A minibinder against the helical face of a Nocardia C40 peptidase

A protein surface made largely of alanine, leucine, threonine and proline offers a partner few charges to pair with. Recognition must then rely mostly on matching nonpolar shapes and on hydrogen bonds to exposed backbone. This was the problem posed by a helix and its neighbouring loops and strands in a C40 family peptidase from Nocardia.

The target sequence was: MAEFLATAGVNLAETLNEVGSSSGSAEFPLPIASPRGLAALALATTQVGKPYQWGGNGPHAWDCSGLVQWAYRQVGIKLPRTTWEQAKVGIPVAFIGLAPGDVVVLNRDGSHVGIYAGMGQILNAYDWGVPVGLTPLREFNIYAIRRFF

The starting binder, a 93-residue miniprotein, was: ELSFADFVSAMVLFLARRGDREGAEAFAAFVLLYVSGGSAARYERLFAEEDLSKDKEKRRESFLRFTERLIRDSGDPDADYYLDLARRFFAQQ

Folding the sequences together gives this model.
Amino acid sequence: MAEFLATAGVNLAETLNEVGSSSGSAEFPLPIASPRGLAALALATTQVGKPYQWGGNGPHAWDCSGLVQWAYRQVGIKLPRTTWEQAKVGIPVAFIGLAPGDVVVLNRDGSHVGIYAGMGQILNAYDWGVPVGLTPLREFNIYAIRRFF
Amino acid sequence: ELSFADFVSAMVLFLARRGDREGAEAFAAFVLLYVSGGSAARYERLFAEEDLSKDKEKRRESFLRFTERLIRDSGDPDADYYLDLARRFFAQQ
């Protein structure tokens, strides 16, 4: 991976930060943010500050996969309800191709999910007592990354 | 050069860190209009003073003014950074 990026004249951290969805192509996957994914991210941001609730489907409280499902529904993309089902749909994305709007299923068992907001941040309904907001991606193991067009 | 994805990311981080839901609703409406070519009628009342015409220069100027107002009205101590970022993005459009 590092050799491939170095051959293309690309620094990994600078590429993800500097060029976002517009970077030069890697063979697989393409680092192109989805317009509908970006809109879903912006829509999920409207829920910032709302409480977490296990099984929450909104509009007043959310669980992790419920927020992601709702945000994508607003842009015409029907996602399944659970994190594990969400991990199996859309286009798989390698970490190097991560772009804002991507659905990121998290933890070693795939028990959490959020929307990548860029700059190493996940927009998520994280846990009881934590309002919807930003959590550093580095706090999690990555189970799957999915992009929807 | 600043992509649309970079711009959306910066604004989402700005709005989320502040917990600004009203600003986030307005920004989401802008993003929907931008990606759909200006047909997100549900949020048009939030843009009532903005030019949603097919004239690209007028639309770009209206979106920039909207974005600047959103940032300026926040009172954020880093407003100058976000204003510069927005101005650079819209200058490239």

All structures here were computed, and every reported effect rests on a prediction of the interface, not on a measurement.

The binder presented two helices. On the first, F4, A5 and V8 gathered around target L38, V12 lay against target L41 and T45, and L13 and A16 reached target L134. Binder S9 hydrogen-bonded to the backbone of target A117. On the second, A24, E25, A28, V31, L32 and V35 followed the target helix from T46 back to P35, while binder R21 hydrogen-bonded to the backbone of target V48. Each candidate carried several swaps and was compared with the template, the best design up to that point.

The candidate A5V/A24S was predicted to weaken binding. Valine at binder position 5 kept target L38 and added A33 and P100, while serine stayed against target T45 and T46. However, the pose shifted and binder R21 lost target T46. The branched valine may have gained its contacts by displacing the helix, though the more polar serine could also have been responsible.

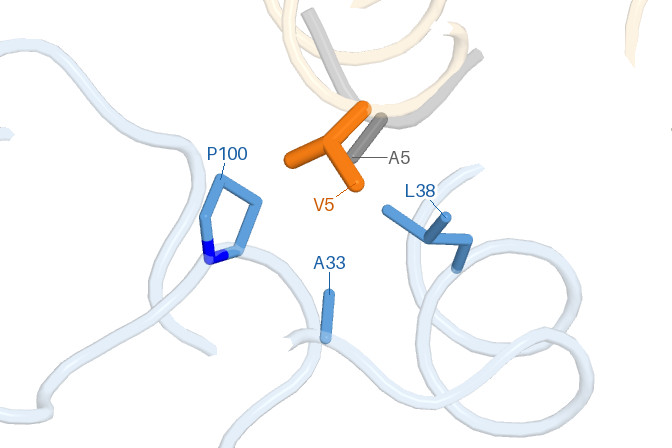
A5V near target A33, L38 and P100, with the old side chain gray, the new one orange and target residues blue. In every panel, a dashed line is a polar contact in that particular model; the text follows the consensus of the predictions, so the two can differ.

With V12Y/R21Q, predicted binding weakened sharply, and no reliable pose emerged. Binder V12 had fitted against target L41 and T45, where a tyrosine ring would need much more room. Glutamine, shorter than arginine, may also have failed to reach the backbone of target V48.

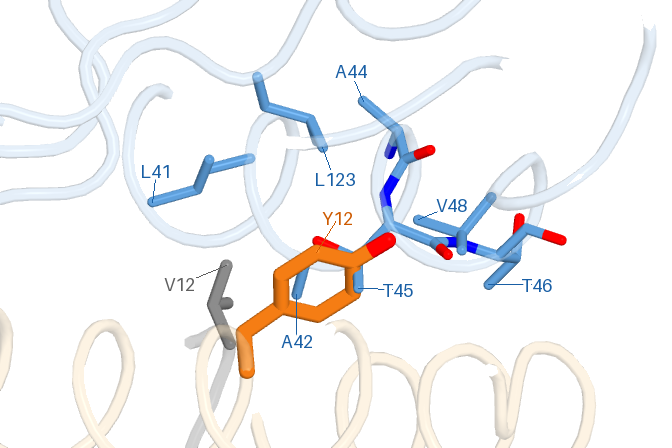
V12Y laid onto the template's pose, near target L41, A42, T45 and V48.

A5I/V12Y/A28F was also predicted to weaken binding greatly, leaving the binder without a dependable placement. All three swaps enlarged side chains that had faced the target helix, at L38, L41 and T45, and A42 and L43 respectively. The added bulk plausibly held the helices apart.

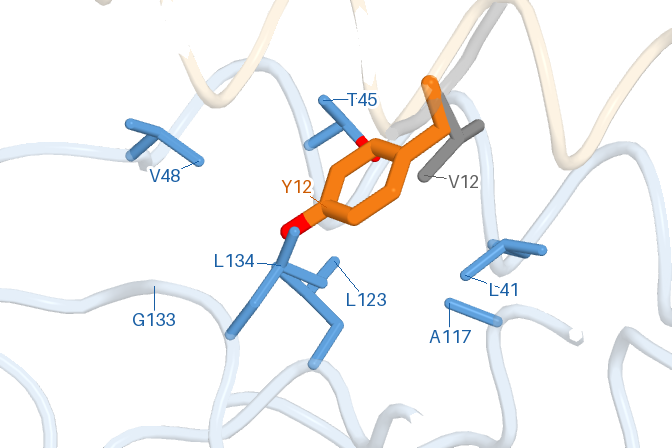
V12Y laid onto the template's pose, near target L41, T45, V48 and L134.

For F4H/A16L, the prediction was much weaker binding and an uncertain pose. Histidine offered a more polar ring where binder F4 had covered target L38, and leucine needed more space than the alanine beside target L134. Either could have spoiled the fit.

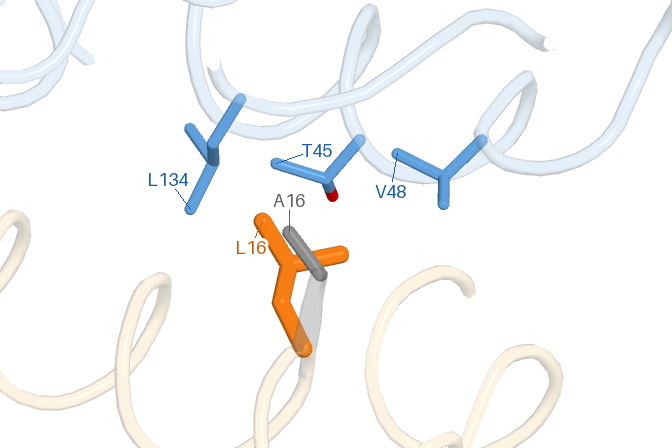
A16L beside target T45, V48 and L134.

E49R/S74D was predicted to strengthen binding and became the template. Both positions lay in binder loops, and neither touched the target steadily before or after. The pose shifted, but direct contacts did not explain the gain.

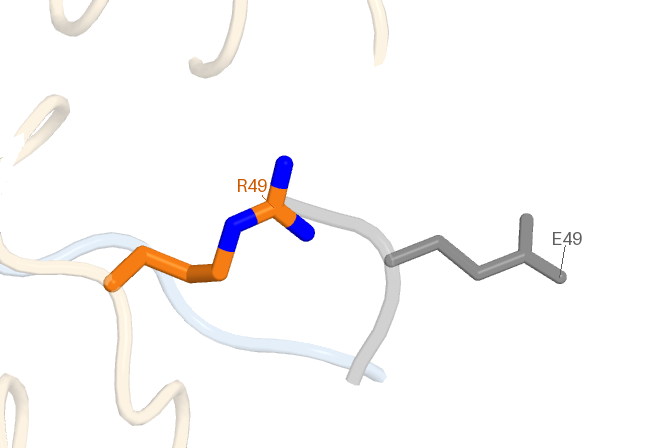
E49R, with no target residue close enough to be drawn.

Weaker binding was predicted for A26K/A29K/V35A. Binder A26 had rested on F4 near the target's N terminus, a contact that lysine lost, and K29 only grazed that residue. Shortening binder V35 gave up target P35 for a glancing contact with target V19, and the pose moved. The loss of nonpolar contact was a plausible cause.

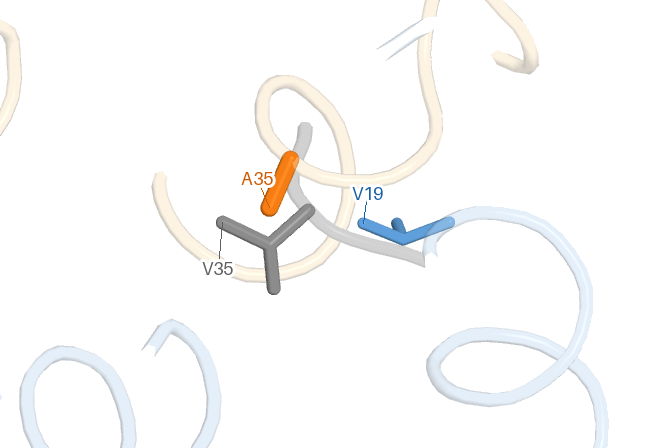
V35A near target V19.

G19R/R42D/T67I strengthened predicted binding and was carried forward as the template. Binder G19 had only brushed target V48, whereas arginine lay against target P131, presumably using the hydrocarbon part of its long side chain. Binder positions 42 and 67 remained out of steady contact. The pose also shifted, taking binder S9 off target P100, so the gain could not be assigned to the arginine alone.

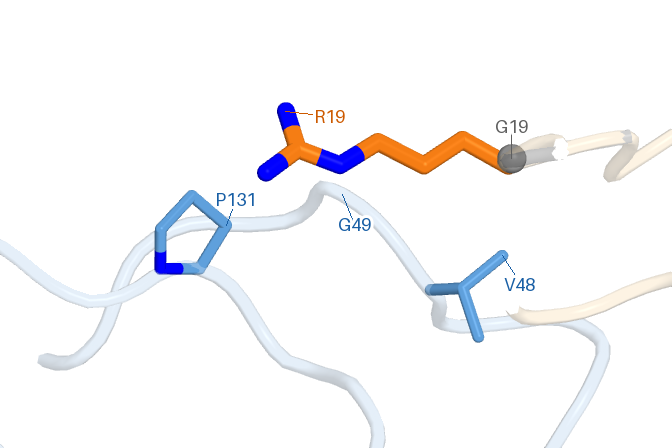
G19R beside target V48, G49 and P131.

A5S/A24F was expected to weaken binding. Serine kept the alanine's contacts with target L38 and P100, and phenylalanine added target V48 to T45 and T46. Nearby, though, binder R19 lost target P131 and binder R21 lost target T46 and Q47. The ring may have gained its contact at the expense of these arginines.

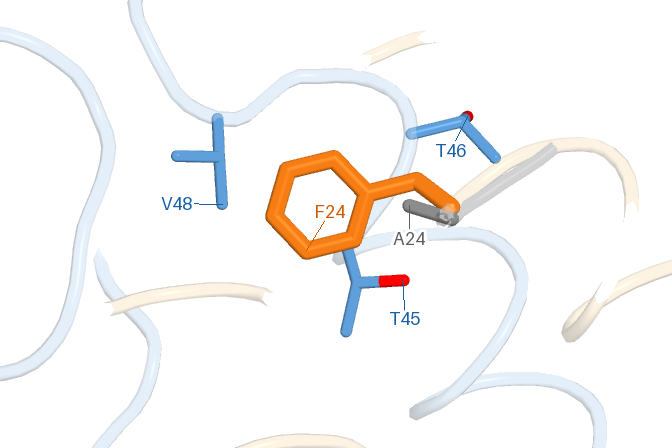
A24F against target T45, T46 and V48.

A10S/V12A left predicted binding essentially unchanged, so the template stayed. Binder position 10 made no steady contact in either form, and alanine at 12 kept target L41 but lost T45. Among other adjustments, binder S9 regained target P100, A5 lost it, and R21 came close to the like charge of target K50. Position 12 evidently had room to shrink.

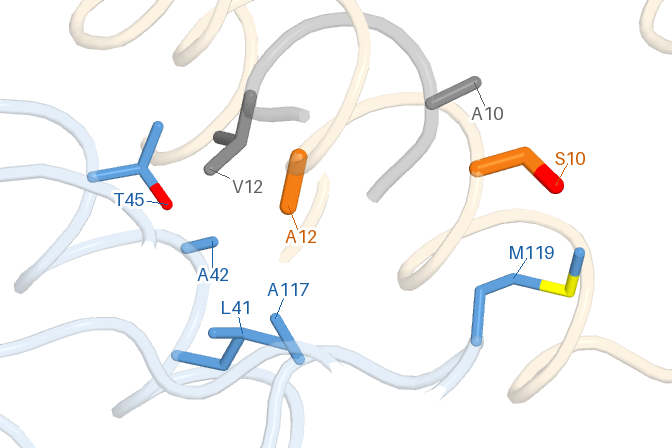
V12A and A10S near target L41, T45, A117 and M119.

A large weakening of binding was predicted for A10V/R17T/G37L. Binder V10 just reached target M119, T17 skimmed target L134 as the arginine had, and L37 made no steady contact. The pose shifted, but these faint contacts did not account for the loss. Glycine can adopt backbone angles that leucine disfavours, so strain in the binder loop at 37 was one possibility.

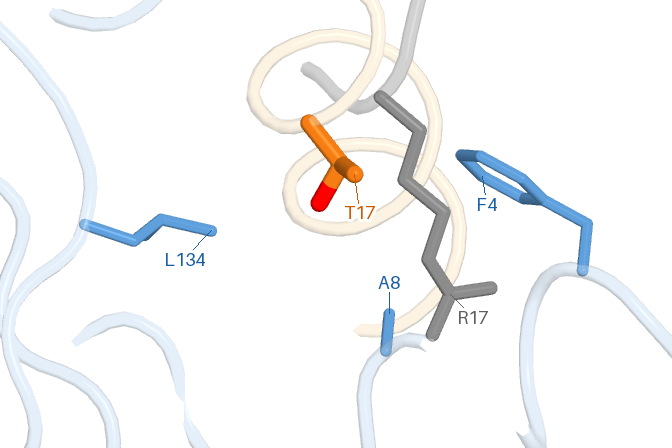
R17T with target F4, A8 and L134.

L13T/R19V made no appreciable difference to predicted binding and was not adopted. Threonine at binder position 13 kept target L134 while giving up A117 and M119, and valine at 19 rested on target V48 instead of P131. This suggested that neither the leucine's wider reach nor the arginine's particular contact was essential.

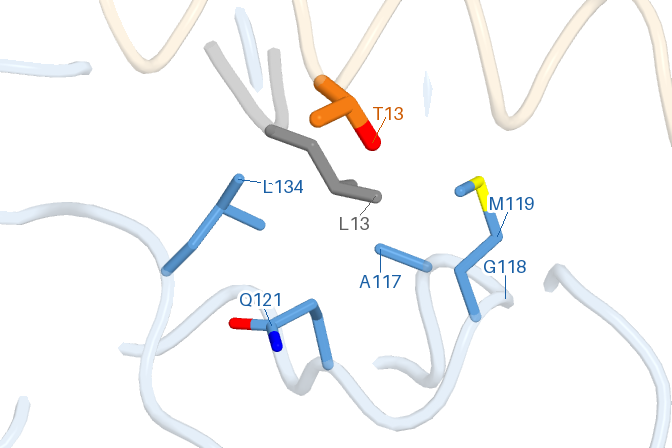
L13T near target A117, M119, Q121 and L134.

A5F/A28W was predicted to weaken binding severely, and the complex had no trustworthy pose. Binder A5 had sat against target L38 and P100, and binder A28 against target A42 and L43. A methyl group lets a helix approach its partner closely, and these large rings probably prevented that, particularly over the small target A42.

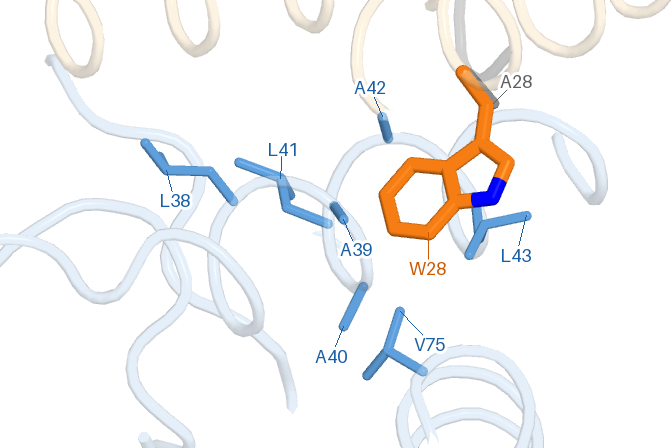
A28W laid onto the template's pose, near target A39, A42, L43 and V75.

A5I/V31M/G37M likewise gave far weaker predicted binding. Each new side chain touched more of the target: I5 added A33, M31 added L38 to A39 and A42, and M37 reached V75. The pose shifted, binder Y34 met target A13 and L16, and binder R21 left target Q47 and approached the positive K50. The extra contacts seemed to reflect a displaced binder more than a closer fit.

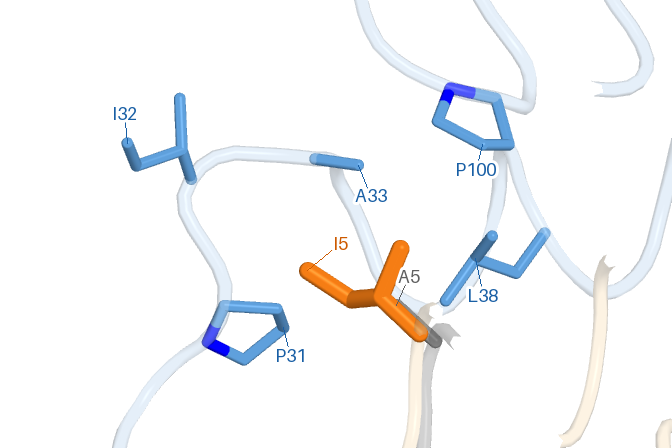
A5I near target A33, L38 and P100.

With A10Y/V12E/A28I, binding was predicted to weaken drastically, and no placement was convincing. Glutamate brought a charge to where binder V12 had met target L41 and T45, a site likely to strip it of water without supplying a counter-charge. Isoleucine again enlarged binder position 28, and tyrosine added bulk at the previously uninvolved position 10. Their effects could not be separated.

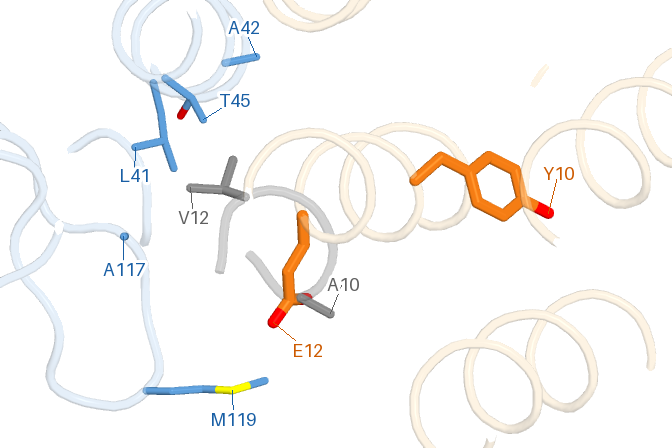
V12E and A10Y laid onto the template's pose, near target L41, T45 and M119.

R21Y/V31L weakened predicted binding by a wide margin. Tyrosine kept both the contact with target V48 and the hydrogen bond to its backbone, but lost the arginine's contacts with target T46, Q47 and K50. Binder L31 only skimmed target L38, A39 and A42, where valine had sat firmly on the two alanines, and binder R19 left target P131. The hydrogen bond alone was apparently not enough to preserve the interface.

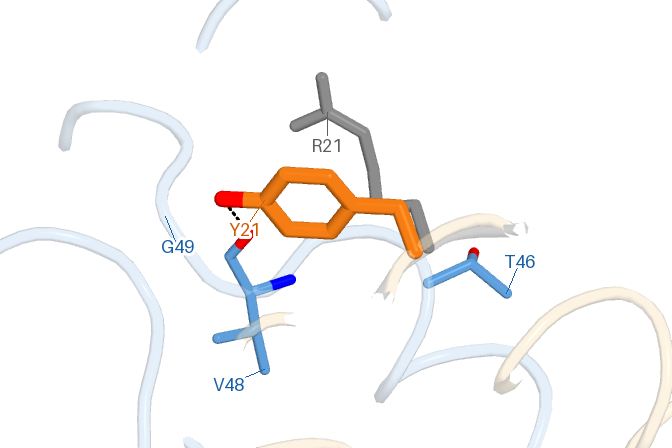
R21Y beside target T46, V48 and G49.

The prediction for A5W/V12S/S36M was weaker binding. Tryptophan spread over target A33 and A99 as well as L38 and P100, serine kept only target L41, and methionine found target L16. In the shifted pose, binder R21 hydrogen-bonded to the backbone of target T46 but no longer lay along T46, Q47 and V48. A large ring could therefore be accommodated at position 5, though perhaps only by reseating the binder.

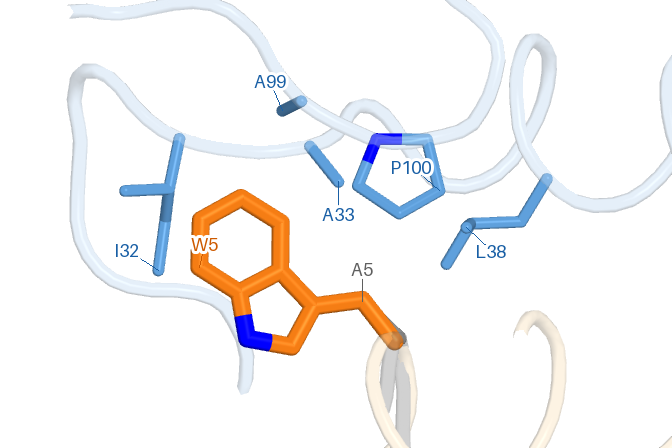
A5W near target A33, L38, A99 and P100.

R19Q/E25N/F27P was predicted to weaken binding heavily and yielded no credible pose. The original binder residues had touched target P131, T46 and A42 respectively. Proline was the likeliest cause, since it lacks the backbone NH that a helix needs and here fell within the binder's second contact helix.

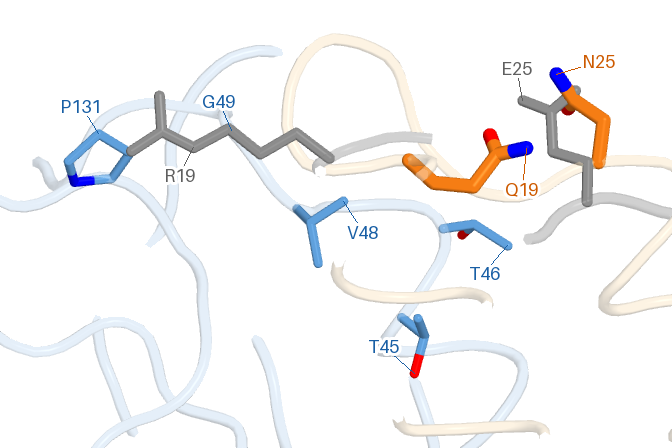
E25N and R19Q laid onto the template's pose, near target T46, V48 and P131.

L13E/L32I had about the same predicted binding as the template, which was retained. Glutamate at binder position 13 still touched target M119 and L134, perhaps with its charged tip in solvent. Binder I32 settled against target A8 and L43, where leucine had made only light contacts, and binder R19 added target G49. None of this brought a net gain.

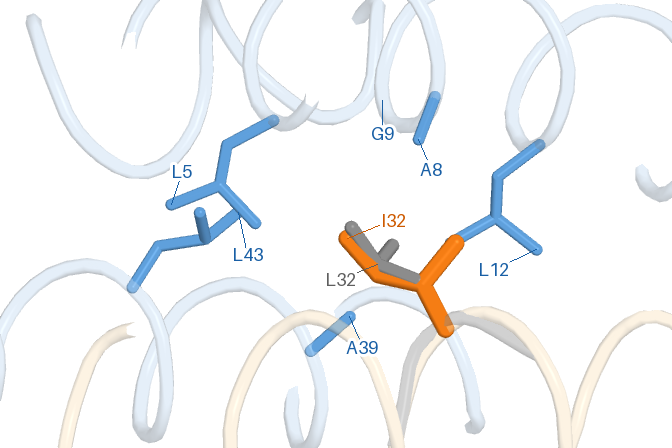
L32I near target A8, A39 and L43.

The best design overall combined E49R/S74D with G19R/R42D/T67I. It had a confidently modelled interface and was predicted to bind far more strongly than the starting design, although only position 19 among the five swaps touched the target steadily.

Its sequence was: ELSFADFVSAMVLFLARRRDREGAEAFAAFVLLYVSGGSAADYERLFAREDLSKDKEKRRESFLRFIERLIRDDGDPDADYYLDLARRFFAQQ

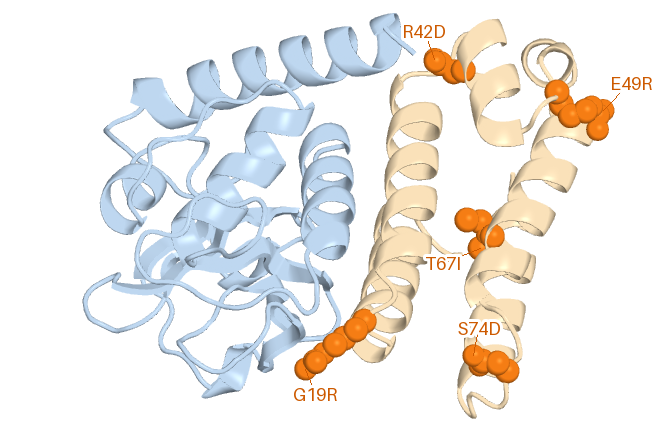
The final complex, with the target pale blue, the binder pale orange and side chains that differ from the start as orange spheres.

For this target, the predictions favoured compact, nonpolar side chains along the helix from target P35 to T46. Binder F4, A5 and V8 surrounded target L38, valine or alanine at 12 met target L41, and A24, A28, V31 and V35 followed the helix, with A16 beside target L134. Polar anchoring came from binder S9 at the backbone of target A117 and from R21, whose long side chain lay along target T46 to V48 and hydrogen-bonded to the backbone of V48. Binder position 13 tolerated threonine or glutamate, position 19 valine and position 32 isoleucine.

The predictions disfavoured candidates that enlarged binder positions 5, 24, 28 or 31, put a ring or a charge at 12, replaced R21 or G37, or placed proline in a contact helix. Because swaps always came in groups, these were patterns and not isolated effects. Overall, the models favoured keeping the close-fitting core intact and varying the rim and the positions away from the interface.